This page concerns a VapC family toxin from a type II toxin-antitoxin system of Aurantimonadaceae, the target of a 75-residue minibinder.

Target sequence: MSECVLDASALLALIFDEPGRDRVARTLPGAMISTINLAEVATRLFDVGIPAETVSQIFTELQLSIVPFDADQAMTAASYREPTRSAGLSLGDRACLAVARHLGVPVLMADRAWSDLAGPLALEIVLIRGV

Starting binder sequence: SLRSMARLIRPMLRFYRDSKRAGADPRKIDDASGTLRFLLRFFRSQIAASTSPDVPQARRDLAELERTYREIAAA

Backbone model:
Amino acid sequence: MSECVLDASALLALIFDEPGRDRVARTLPGAMISTINLAEVATRLFDVGIPAETVSQIFTELQLSIVPFDADQAMTAASYREPTRSAGLSLGDRACLAVARHLGVPVLMADRAWSDLAGPLALEIVLIRGV
Amino acid sequence: SLRSMARLIRPMLRFYRDSKRAGADPRKIDDASGTLRFLLRFFRSQIAASTSPDVPQARRDLAELERTYREIAAA
């Protein structure tokens, strides 16, 4: 099933060959990512030393569905700050959740068990590794 | 392109080796290693899908790069 939104940690797990990468790979082609989270992934790849041309080529070859971040999503992400404050979600994390909300699709993520947030936010959240 | 992939992976192998020898942050070393494994698999996938006249050279480049990666990883 490729209809899902990846947070930055999920895409990085694929690219850095970390646990959960096979689960992420099964969502490609067509898995969605916000331009906000794409910037986060690109930043991590730049930090490793990968040139921008190659980063762009990687994103193209993975056939990601890139979702432009818009004002309606920005308002949703802002509204998520209070319900997620104790979990410590970044703006990028909340942007990912906002995209998933607006498109009605699950979120795939690697690190935190955010399943407690699924009910309050009316979202499906899937951990790609460890339960 | 196939040629650009080989040119990109070589300096990253050098970075990985230098980082291991210097005892850099283990997390950065793991990230570099994972990225190299991803790029090598990606390069192999591009070669398999290509009809370019560069394919024979790209196969030789990939074999060399894979061997170098294994040597650094084992060190």

The structures and outcomes described here are all computed; none comes from a measurement of binding.

Q: Take the starting design as the parent, meaning the best design so far. If you tried P11A + A32V + G34S in the binder, with P11 in helix 1 and the other two in helix 2, what outcome for binding would you anticipate?

A: An improvement, by prediction, and a plain one. Position 11 has no steady contact with the target either before or after. V32 touches the target's V48 only lightly, just as A32 does. The clearest local change is at position 34, where G34 has only faint contact with the target's I15, F16 and D17, while S34 rests against F16. Elsewhere, the binder's F15 now packs against I50 and P51, and D31 is no longer close to the like-charged E18, although F42 loses its contact with E61. A likely contributor is the side chain that serine has and glycine lacks, but the three replacements come together, so none can be credited alone. The variant, with all three, becomes the parent.

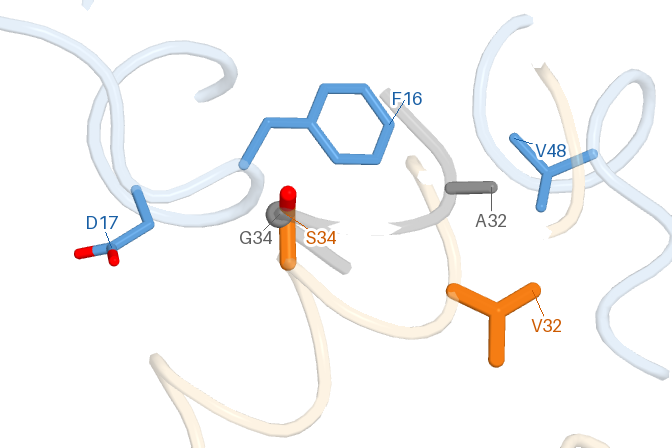
G34S and A32V beside the target's F16, D17 and V48, with the old side chains in gray, the new ones in orange and the target's residues in blue. Here and below, any dashes link polar atoms that lie close in one sampled model; some don't hold up in repeat predictions, and the text doesn't count them.

Q: Does the L8F variant, changed in helix 1, weaken or strengthen the predicted association of the binder with the target?

A: It weakens it, by a large margin in the prediction. In the parent, L8 packs against the target's Q57, I58 and E61. With F8 the model no longer settles on a trustworthy bound arrangement, so the new residue's contacts can't be read. Phenylalanine is also hydrophobic, so greasiness alone does not seem to be enough here; its larger, aromatic ring may suit the site less well than leucine. The parent keeps L8.

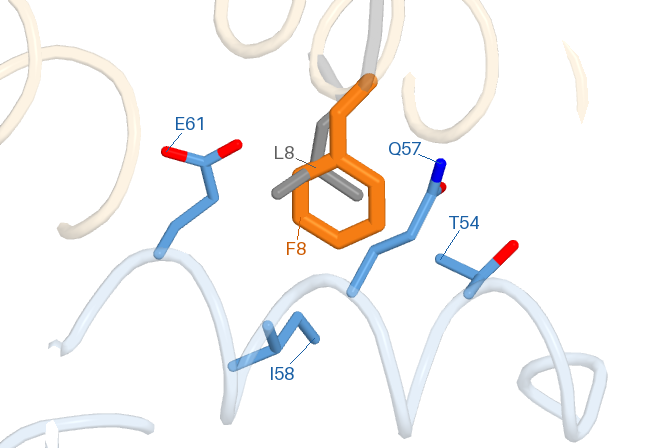
L8F laid onto the earlier design's pose, with the target's T54, Q57, I58 and E61.

Q: Does M12W + F15Y + K28Y, two replacements in helix 1 and one in helix 2, leave predicted binding intact?

A: No, it is predicted to impair binding severely. In the parent, M12 packs against the target's I50 and T54, and F15 against G49, I50 and P51. K28 lies against V48 and its side chain hydrogen-bonds to the backbone of D47. None of the three new residues has a reliable placement in the model. The variant swaps a flexible side chain for a bulky one at position 12, adds a polar hydroxyl at 15 and removes a positive charge at 28. Any of these could plausibly hurt, and nothing here separates them. The parent is unchanged.

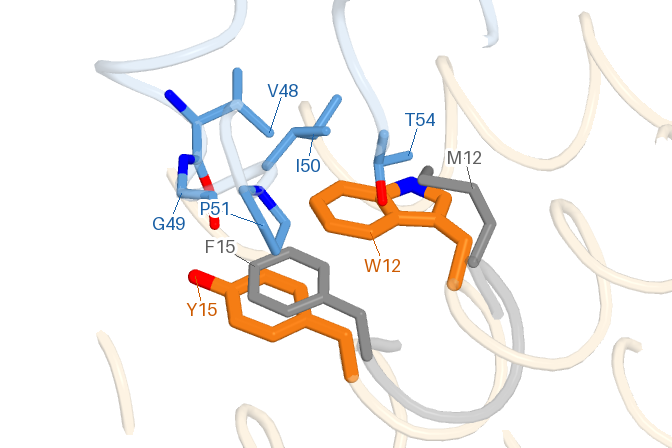
F15Y and M12W near the target's V48, G49, I50, P51 and T54.

Q: If you tried F38S in helix 2 of the binder, what outcome for binding would you anticipate?

A: A decline, plain rather than drastic, according to the prediction. F38 packs against the target's L14, I15 and L62. S38 still lies against I15, and its side chain gains hydrogen bonds to the backbone of L14 and to R21, while the binder's R41 now also packs against R21. What disappears is the packing on L14 and L62. The inference is that a small polar side chain cannot replace the hydrophobic surface of phenylalanine, even with new hydrogen bonds. F38 stays in the parent.

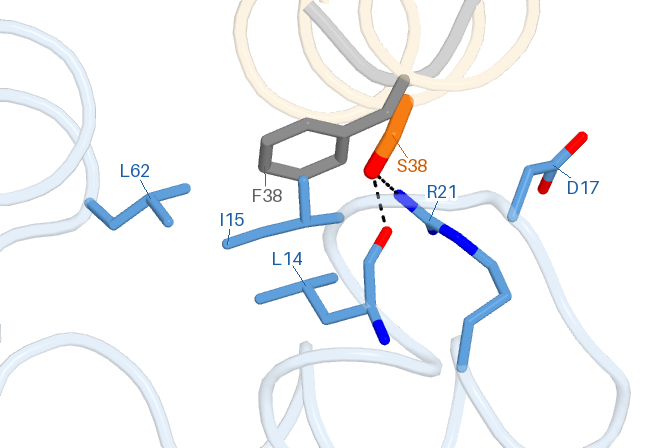
F38S and the target's L14, I15, D17, R21 and L62.

Q: Does the L8E + F38M + L39Q variant, with one replacement in helix 1 and two in helix 2, weaken or strengthen the predicted association of the binder with the target?

A: It weakens it greatly in the prediction. The parent's L8 packs against the target's Q57, I58 and E61, and its F38 against L14, I15 and L62; L39 has no steady contact with the target. The modelled complex becomes too uncertain to show what the new residues do. One plausible problem is that E8 would put a negative charge where the parent's leucine meets the equally negative E61. Still, the three replacements are made together, and the blame cannot be divided among them. The parent carries on without them.

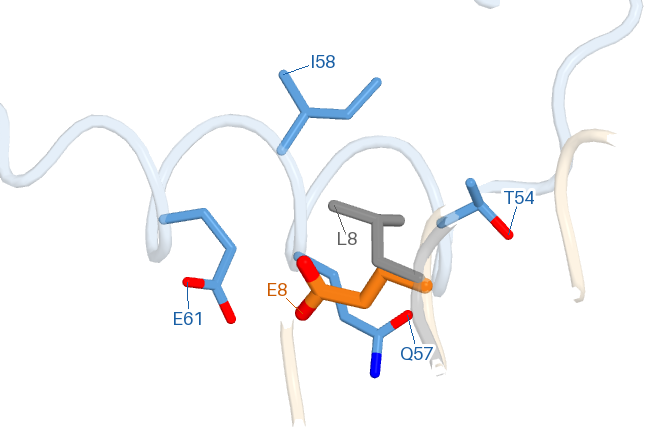
L8E laid onto the earlier design's pose, with the target's T54, Q57, I58 and E61.

Q: Does F38W, in helix 2, leave predicted binding intact?

A: No, the prediction is of strongly impaired binding. F38 sits against the target's L14, I15 and L62, a hydrophobic group that might seem welcoming to another aromatic residue. Yet the model finds no dependable bound form with W38. Tryptophan is larger than phenylalanine, and that extra bulk may be what the site does not accommodate. The parent retains F38.

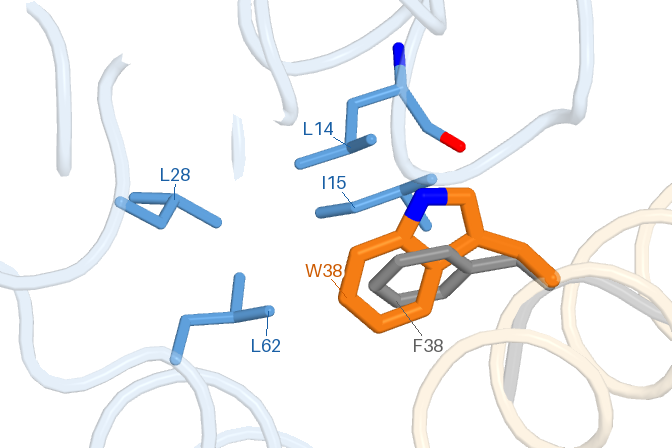
F38W laid onto the earlier design's pose, with the target's L14, I15, L28 and L62.

Q: If you tried R41I in helix 2 of the binder, what outcome for binding would you anticipate?

A: A decline, and a large one by prediction. R41 forms a salt bridge with the target's D17, although it also lies close to the like-charged R21. Isoleucine has no charge, so it cannot keep that salt bridge, and the bound arrangement itself becomes unreliable in the model. The likely reading is that the attraction to D17 matters more than any relief from R21. R41 remains in the parent.

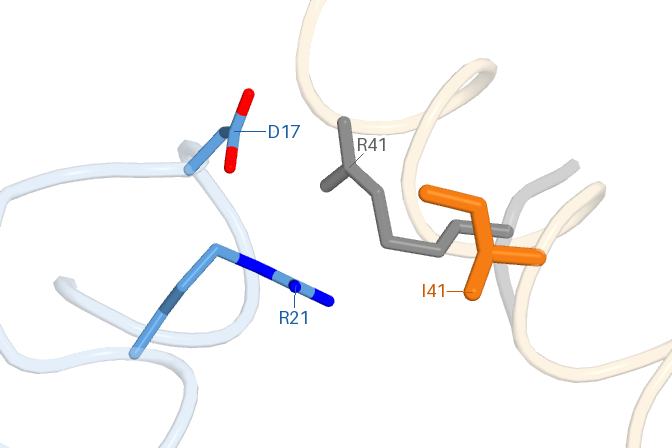
R41I beside the target's D17 and R21.

Q: Does the L8Y variant, changed in helix 1, weaken or strengthen the predicted association of the binder with the target?

A: It weakens it, again by a wide margin in the prediction. The parent's L8 packs against Q57, I58 and E61 of the target, and the model cannot place Y8 with confidence. Tyrosine is bulkier than leucine and carries a hydroxyl. Since F8 fares just as badly without that hydroxyl, size or aromatic shape is a reasonable suspect. The parent still has L8.

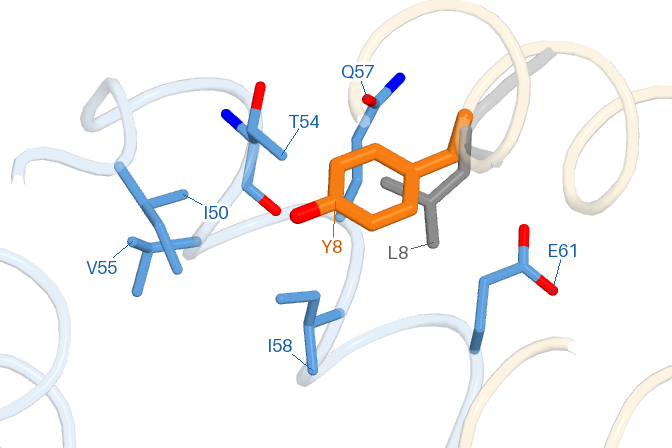
L8Y laid onto the earlier design's pose, with the target's I50, T54, V55, Q57, I58 and E61.

Q: Does K28R, in helix 2, leave predicted binding intact?

A: Yes, essentially untouched in the prediction. K28 packs against the target's V48, and its side chain hydrogen-bonds to the backbone of D47. R28 keeps both contacts and adds a hydrogen bond to the backbone of V48. The two residues are both long and positively charged, which probably explains why one can stand in for the other; the additional hydrogen bond brings no visible gain. With nothing to choose between them, the parent keeps K28.

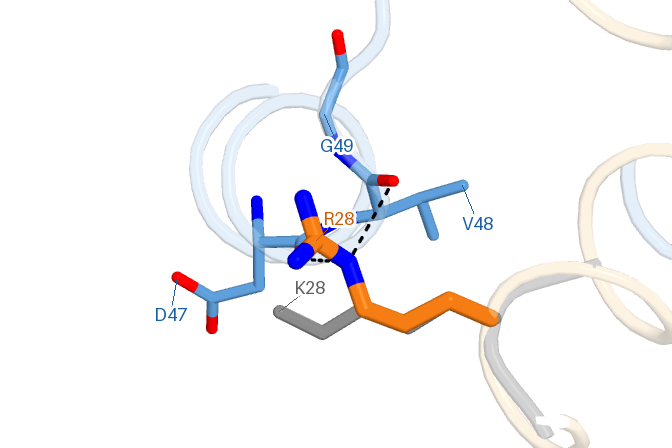
K28R with the target's D47, V48 and G49.

Q: If you tried F38Y in helix 2 of the binder, what outcome for binding would you anticipate?

A: A decline, predicted to be large. F38 packs against L14, I15 and L62 of the target. Tyrosine keeps the aromatic ring and adds a hydroxyl, but the model gives no bound arrangement that can be relied on. The added polar group may be unwelcome among those hydrophobic neighbors, though without trustworthy contacts this is only an inference. The parent is not altered.

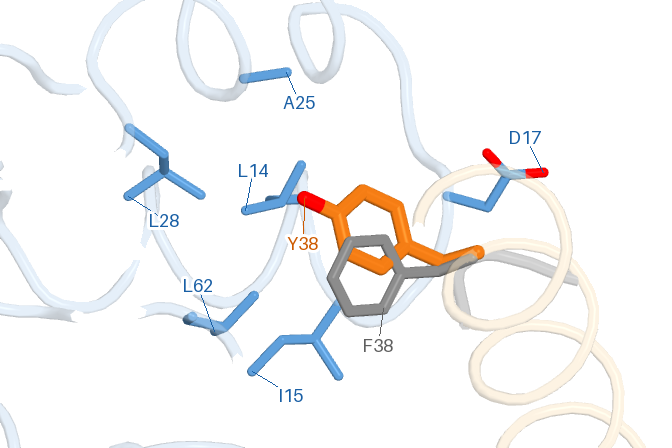
F38Y laid onto the earlier design's pose, with the target's L14, I15, D17, A25, L28 and L62.

Q: Does the F38I variant, changed in helix 2, weaken or strengthen the predicted association of the binder with the target?

A: It weakens it markedly, by prediction. Isoleucine is hydrophobic, as F38 is, and so might be expected to get along with the target's L14, I15 and L62. Instead, the computed complex loses its certainty. Isoleucine is smaller and lacks the ring, so it may fill the site less well. Size cannot be the whole story, however, because the still smaller S38 is predicted to do less damage. F38 stays.

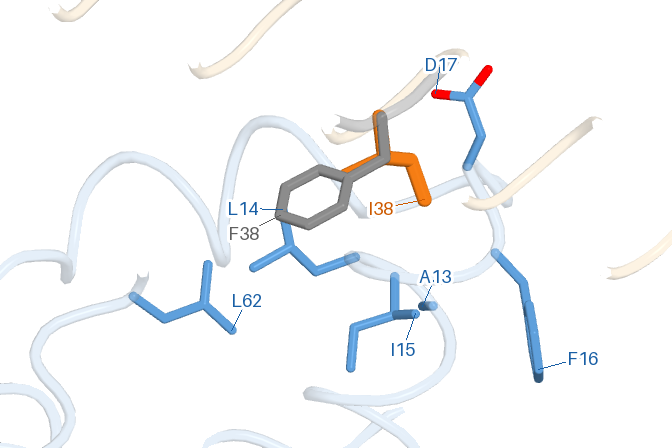
F38I laid onto the earlier design's pose, with the target's A13, L14, I15, F16, D17 and L62.

Q: Does K28E, in helix 2, leave predicted binding intact?

A: No, it is predicted to impair binding, to a plain degree. The parent's K28 hydrogen-bonds through its side chain to the backbone of D47 and packs against V48. E28 is left with only faint contact with those two target residues. The replacement turns a positive charge into a negative one near the acidic D47, which probably makes the neighborhood less favorable. The parent keeps its lysine.

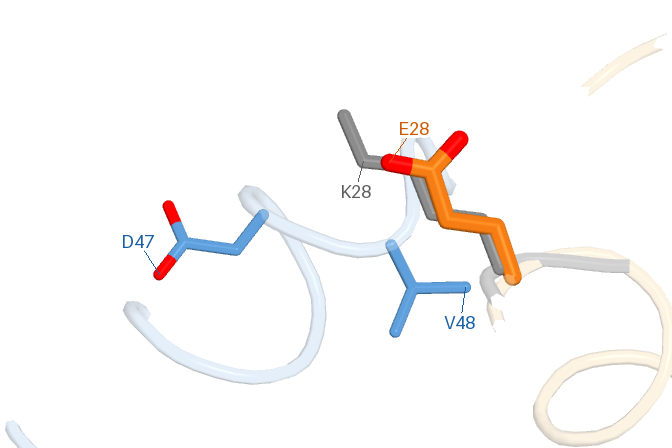
K28E beside the target's D47 and V48.

Q: If you tried T35N in helix 2 of the binder, what outcome for binding would you anticipate?

A: A decline, and a large one in the prediction. T35 packs against the target's I15. No reliable pose emerges with N35, so its own contacts remain unknown. Asparagine is more polar than threonine and lacks its methyl group, which may make it a poorer partner for a hydrophobic isoleucine. T35 is kept in the parent.

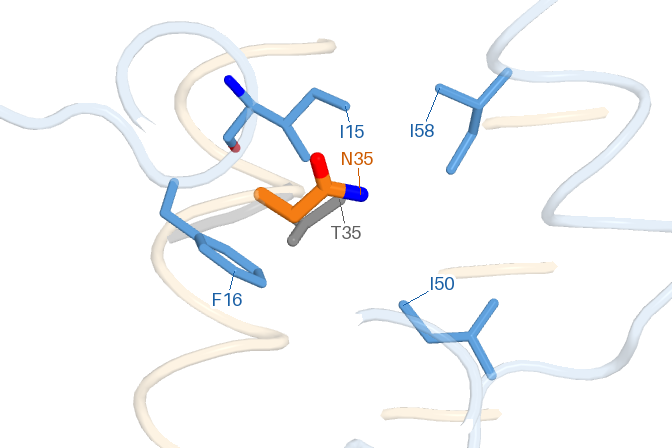
T35N laid onto the earlier design's pose, with the target's I15, F16, I50 and I58.

Q: Does the K28F variant, changed in helix 2, weaken or strengthen the predicted association of the binder with the target?

A: It weakens it severely, according to the prediction. K28 has two roles in the parent: packing against the target's V48 and hydrogen-bonding through its side chain to the backbone of D47. Phenylalanine could in principle offer packing, but its side chain can neither form that hydrogen bond nor supply a positive charge. That loss is a reasonable explanation, although the model is too unsure of the complex to show where F28 goes. The parent holds on to K28.

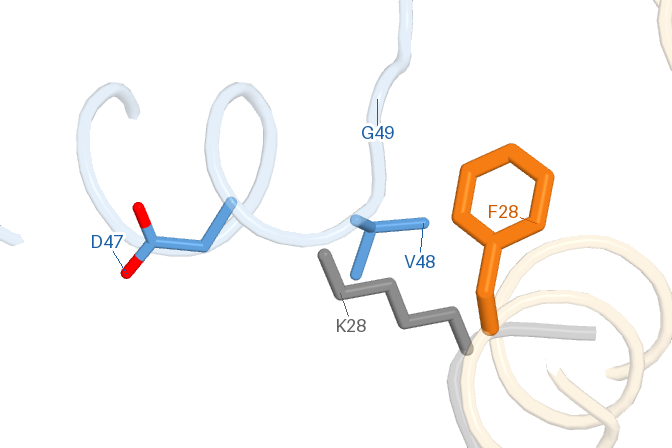
K28F with the target's D47, V48 and G49.

Q: Does L8A + M12K + F15H, three replacements along helix 1, leave predicted binding intact?

A: No, predicted binding is heavily impaired. The parent's L8 packs against Q57, I58 and E61 of the target, M12 against I50 and T54, and F15 against G49, I50 and P51. The variant trims the first side chain and makes the other two more polar, and the model loses confidence in how the partners meet. A broad loss of hydrophobic packing is the likely theme, but the share of each replacement is unknown. None is carried forward.

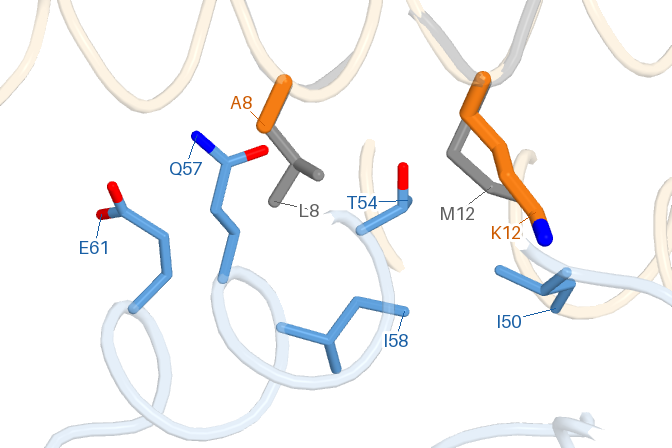
L8A and M12K laid onto the earlier design's pose, with the target's I50, T54, Q57, I58 and E61.

Q: If you tried F38L in helix 2 of the binder, what outcome for binding would you anticipate?

A: A decline, plain but not large, by prediction. L38 packs against the same three target residues as F38 does: L14, I15 and L62. The listed difference lies nearby, where the binder's R41 loses its salt bridge with D17. That lost charge pairing may account for the setback, since the direct contacts at position 38 look alike. The parent keeps F38.

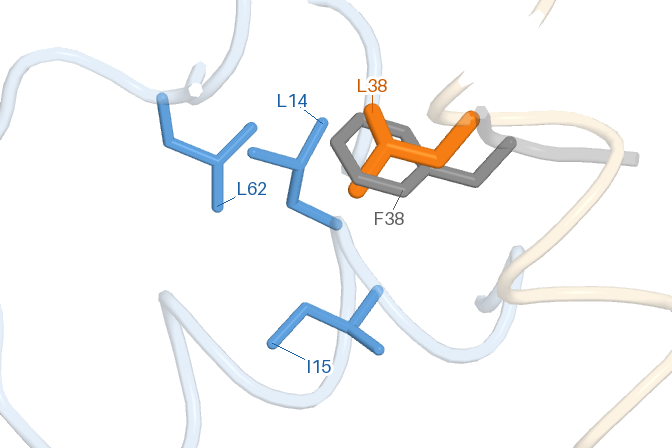
F38L against the target's L14, I15 and L62.

Q: Does the A6P variant, changed in helix 1, weaken or strengthen the predicted association of the binder with the target?

A: It strengthens it, and by a large margin in the prediction. Neither A6 nor P6 has a steady contact with the target. The one gain at the interface is at the start of the chain, where the backbone of S1 now hydrogen-bonds to the target's E61. That single contact hardly explains so large a change, so the reason stays open. P6 is carried forward in the new parent.

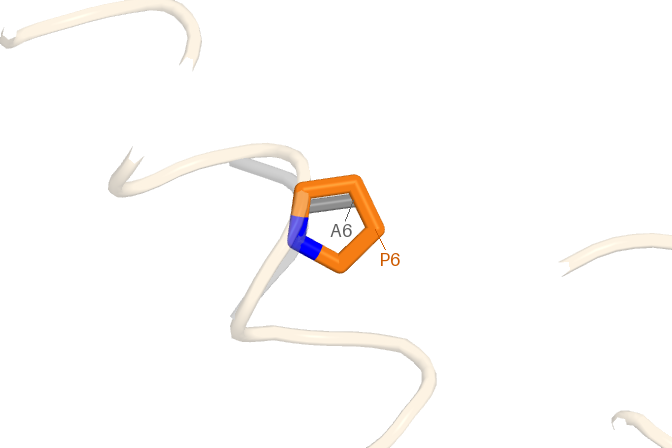
A6P, with no target residue close enough to be drawn.

Q: Does T35I, in helix 2, leave predicted binding intact?

A: Yes, and it improves it, plainly, in the prediction. In this parent, T35 makes only slight contact with the target's I15, F16, I50 and I58. I35 packs properly against I15 and F16. Isoleucine is larger and more hydrophobic than threonine, which probably suits these two hydrophobic residues. I35 joins the parent.

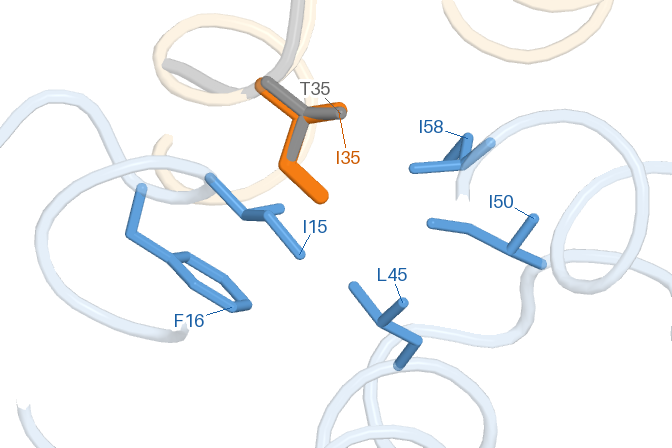
T35I with the target's I15, F16, L45, I50 and I58.

Q: If you tried S1K + F38D + L39E in the binder, the first in the loop at the start of the chain and the others in helix 2, what outcome for binding would you anticipate?

A: A decline, predicted to be large. In the parent, the backbone of S1 hydrogen-bonds to the target's E61, F38 packs against L14, I15 and L62, and L39 lightly touches I58. The model offers no firm bound arrangement for the variant. Placing a negative charge at 38, among hydrophobic target residues, is a likely source of trouble, but the three replacements are not tested apart. The parent stands.

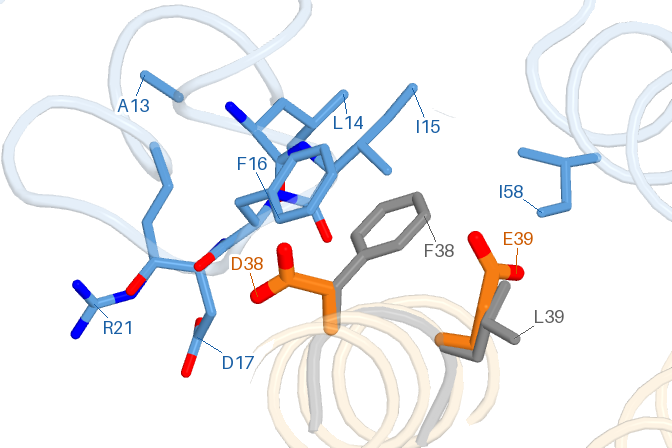
F38D and L39E laid onto the earlier design's pose, with the target's A13, L14, I15, F16, D17, R21 and I58.

Q: Which design is the overall best, by prediction?

A: It is the parent that carries A6P, P11A, A32V, G34S and T35I, predicted to be far better than the starting design.

Final binder sequence: SLRSMPRLIRAMLRFYRDSKRAGADPRKIDDVSSILRFLLRFFRSQIAASTSPDVPQARRDLAELERTYREIAAA

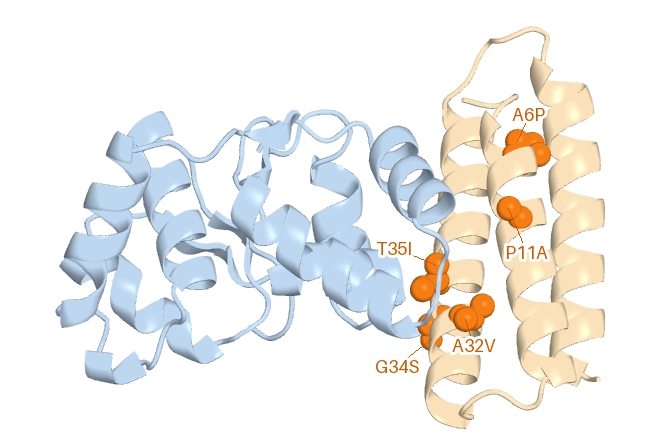
The whole final complex, with the target in pale blue, the binder in pale orange and the side chains that differ from the start as orange spheres.

Q: What does this target want from a binder?

A: The predictions favor two helices that combine hydrophobic packing with a few well-placed charges. In helix 1, they favor leucine at position 8, against Q57, I58 and E61 of the target. The larger aromatics F and Y fail there alone, and A and E fail in company with other replacements. M12 and F15 pack around I50 and look worth keeping, but they are only ever changed in groups, so their separate importance is uncertain.

In helix 2, position 38 favors phenylalanine against L14, I15 and L62. Every single replacement tried there is predicted to be worse, whether larger, smaller or more polar, and leucine does so with the same direct contacts. Position 35 favors a hydrophobic side chain against I15 and F16: isoleucine helps and asparagine hurts. Position 28 favors a long, positively charged side chain beside D47 and V48, with lysine and arginine about equal, and both glutamate and phenylalanine worse. R41 is best left able to pair with D17. R37 also forms a salt bridge with D17 and is sensibly kept, though it is never tested.

What to avoid, then, is extra bulk at position 8, any of the tried substitutes at 38, loss of positive charge at 28 or 41, and asparagine at 35. Serine at 34 comes with a gain, but only alongside two other replacements. P6 is a reminder that a position without steady target contact can still matter a great deal in the prediction, for reasons the contacts do not reveal.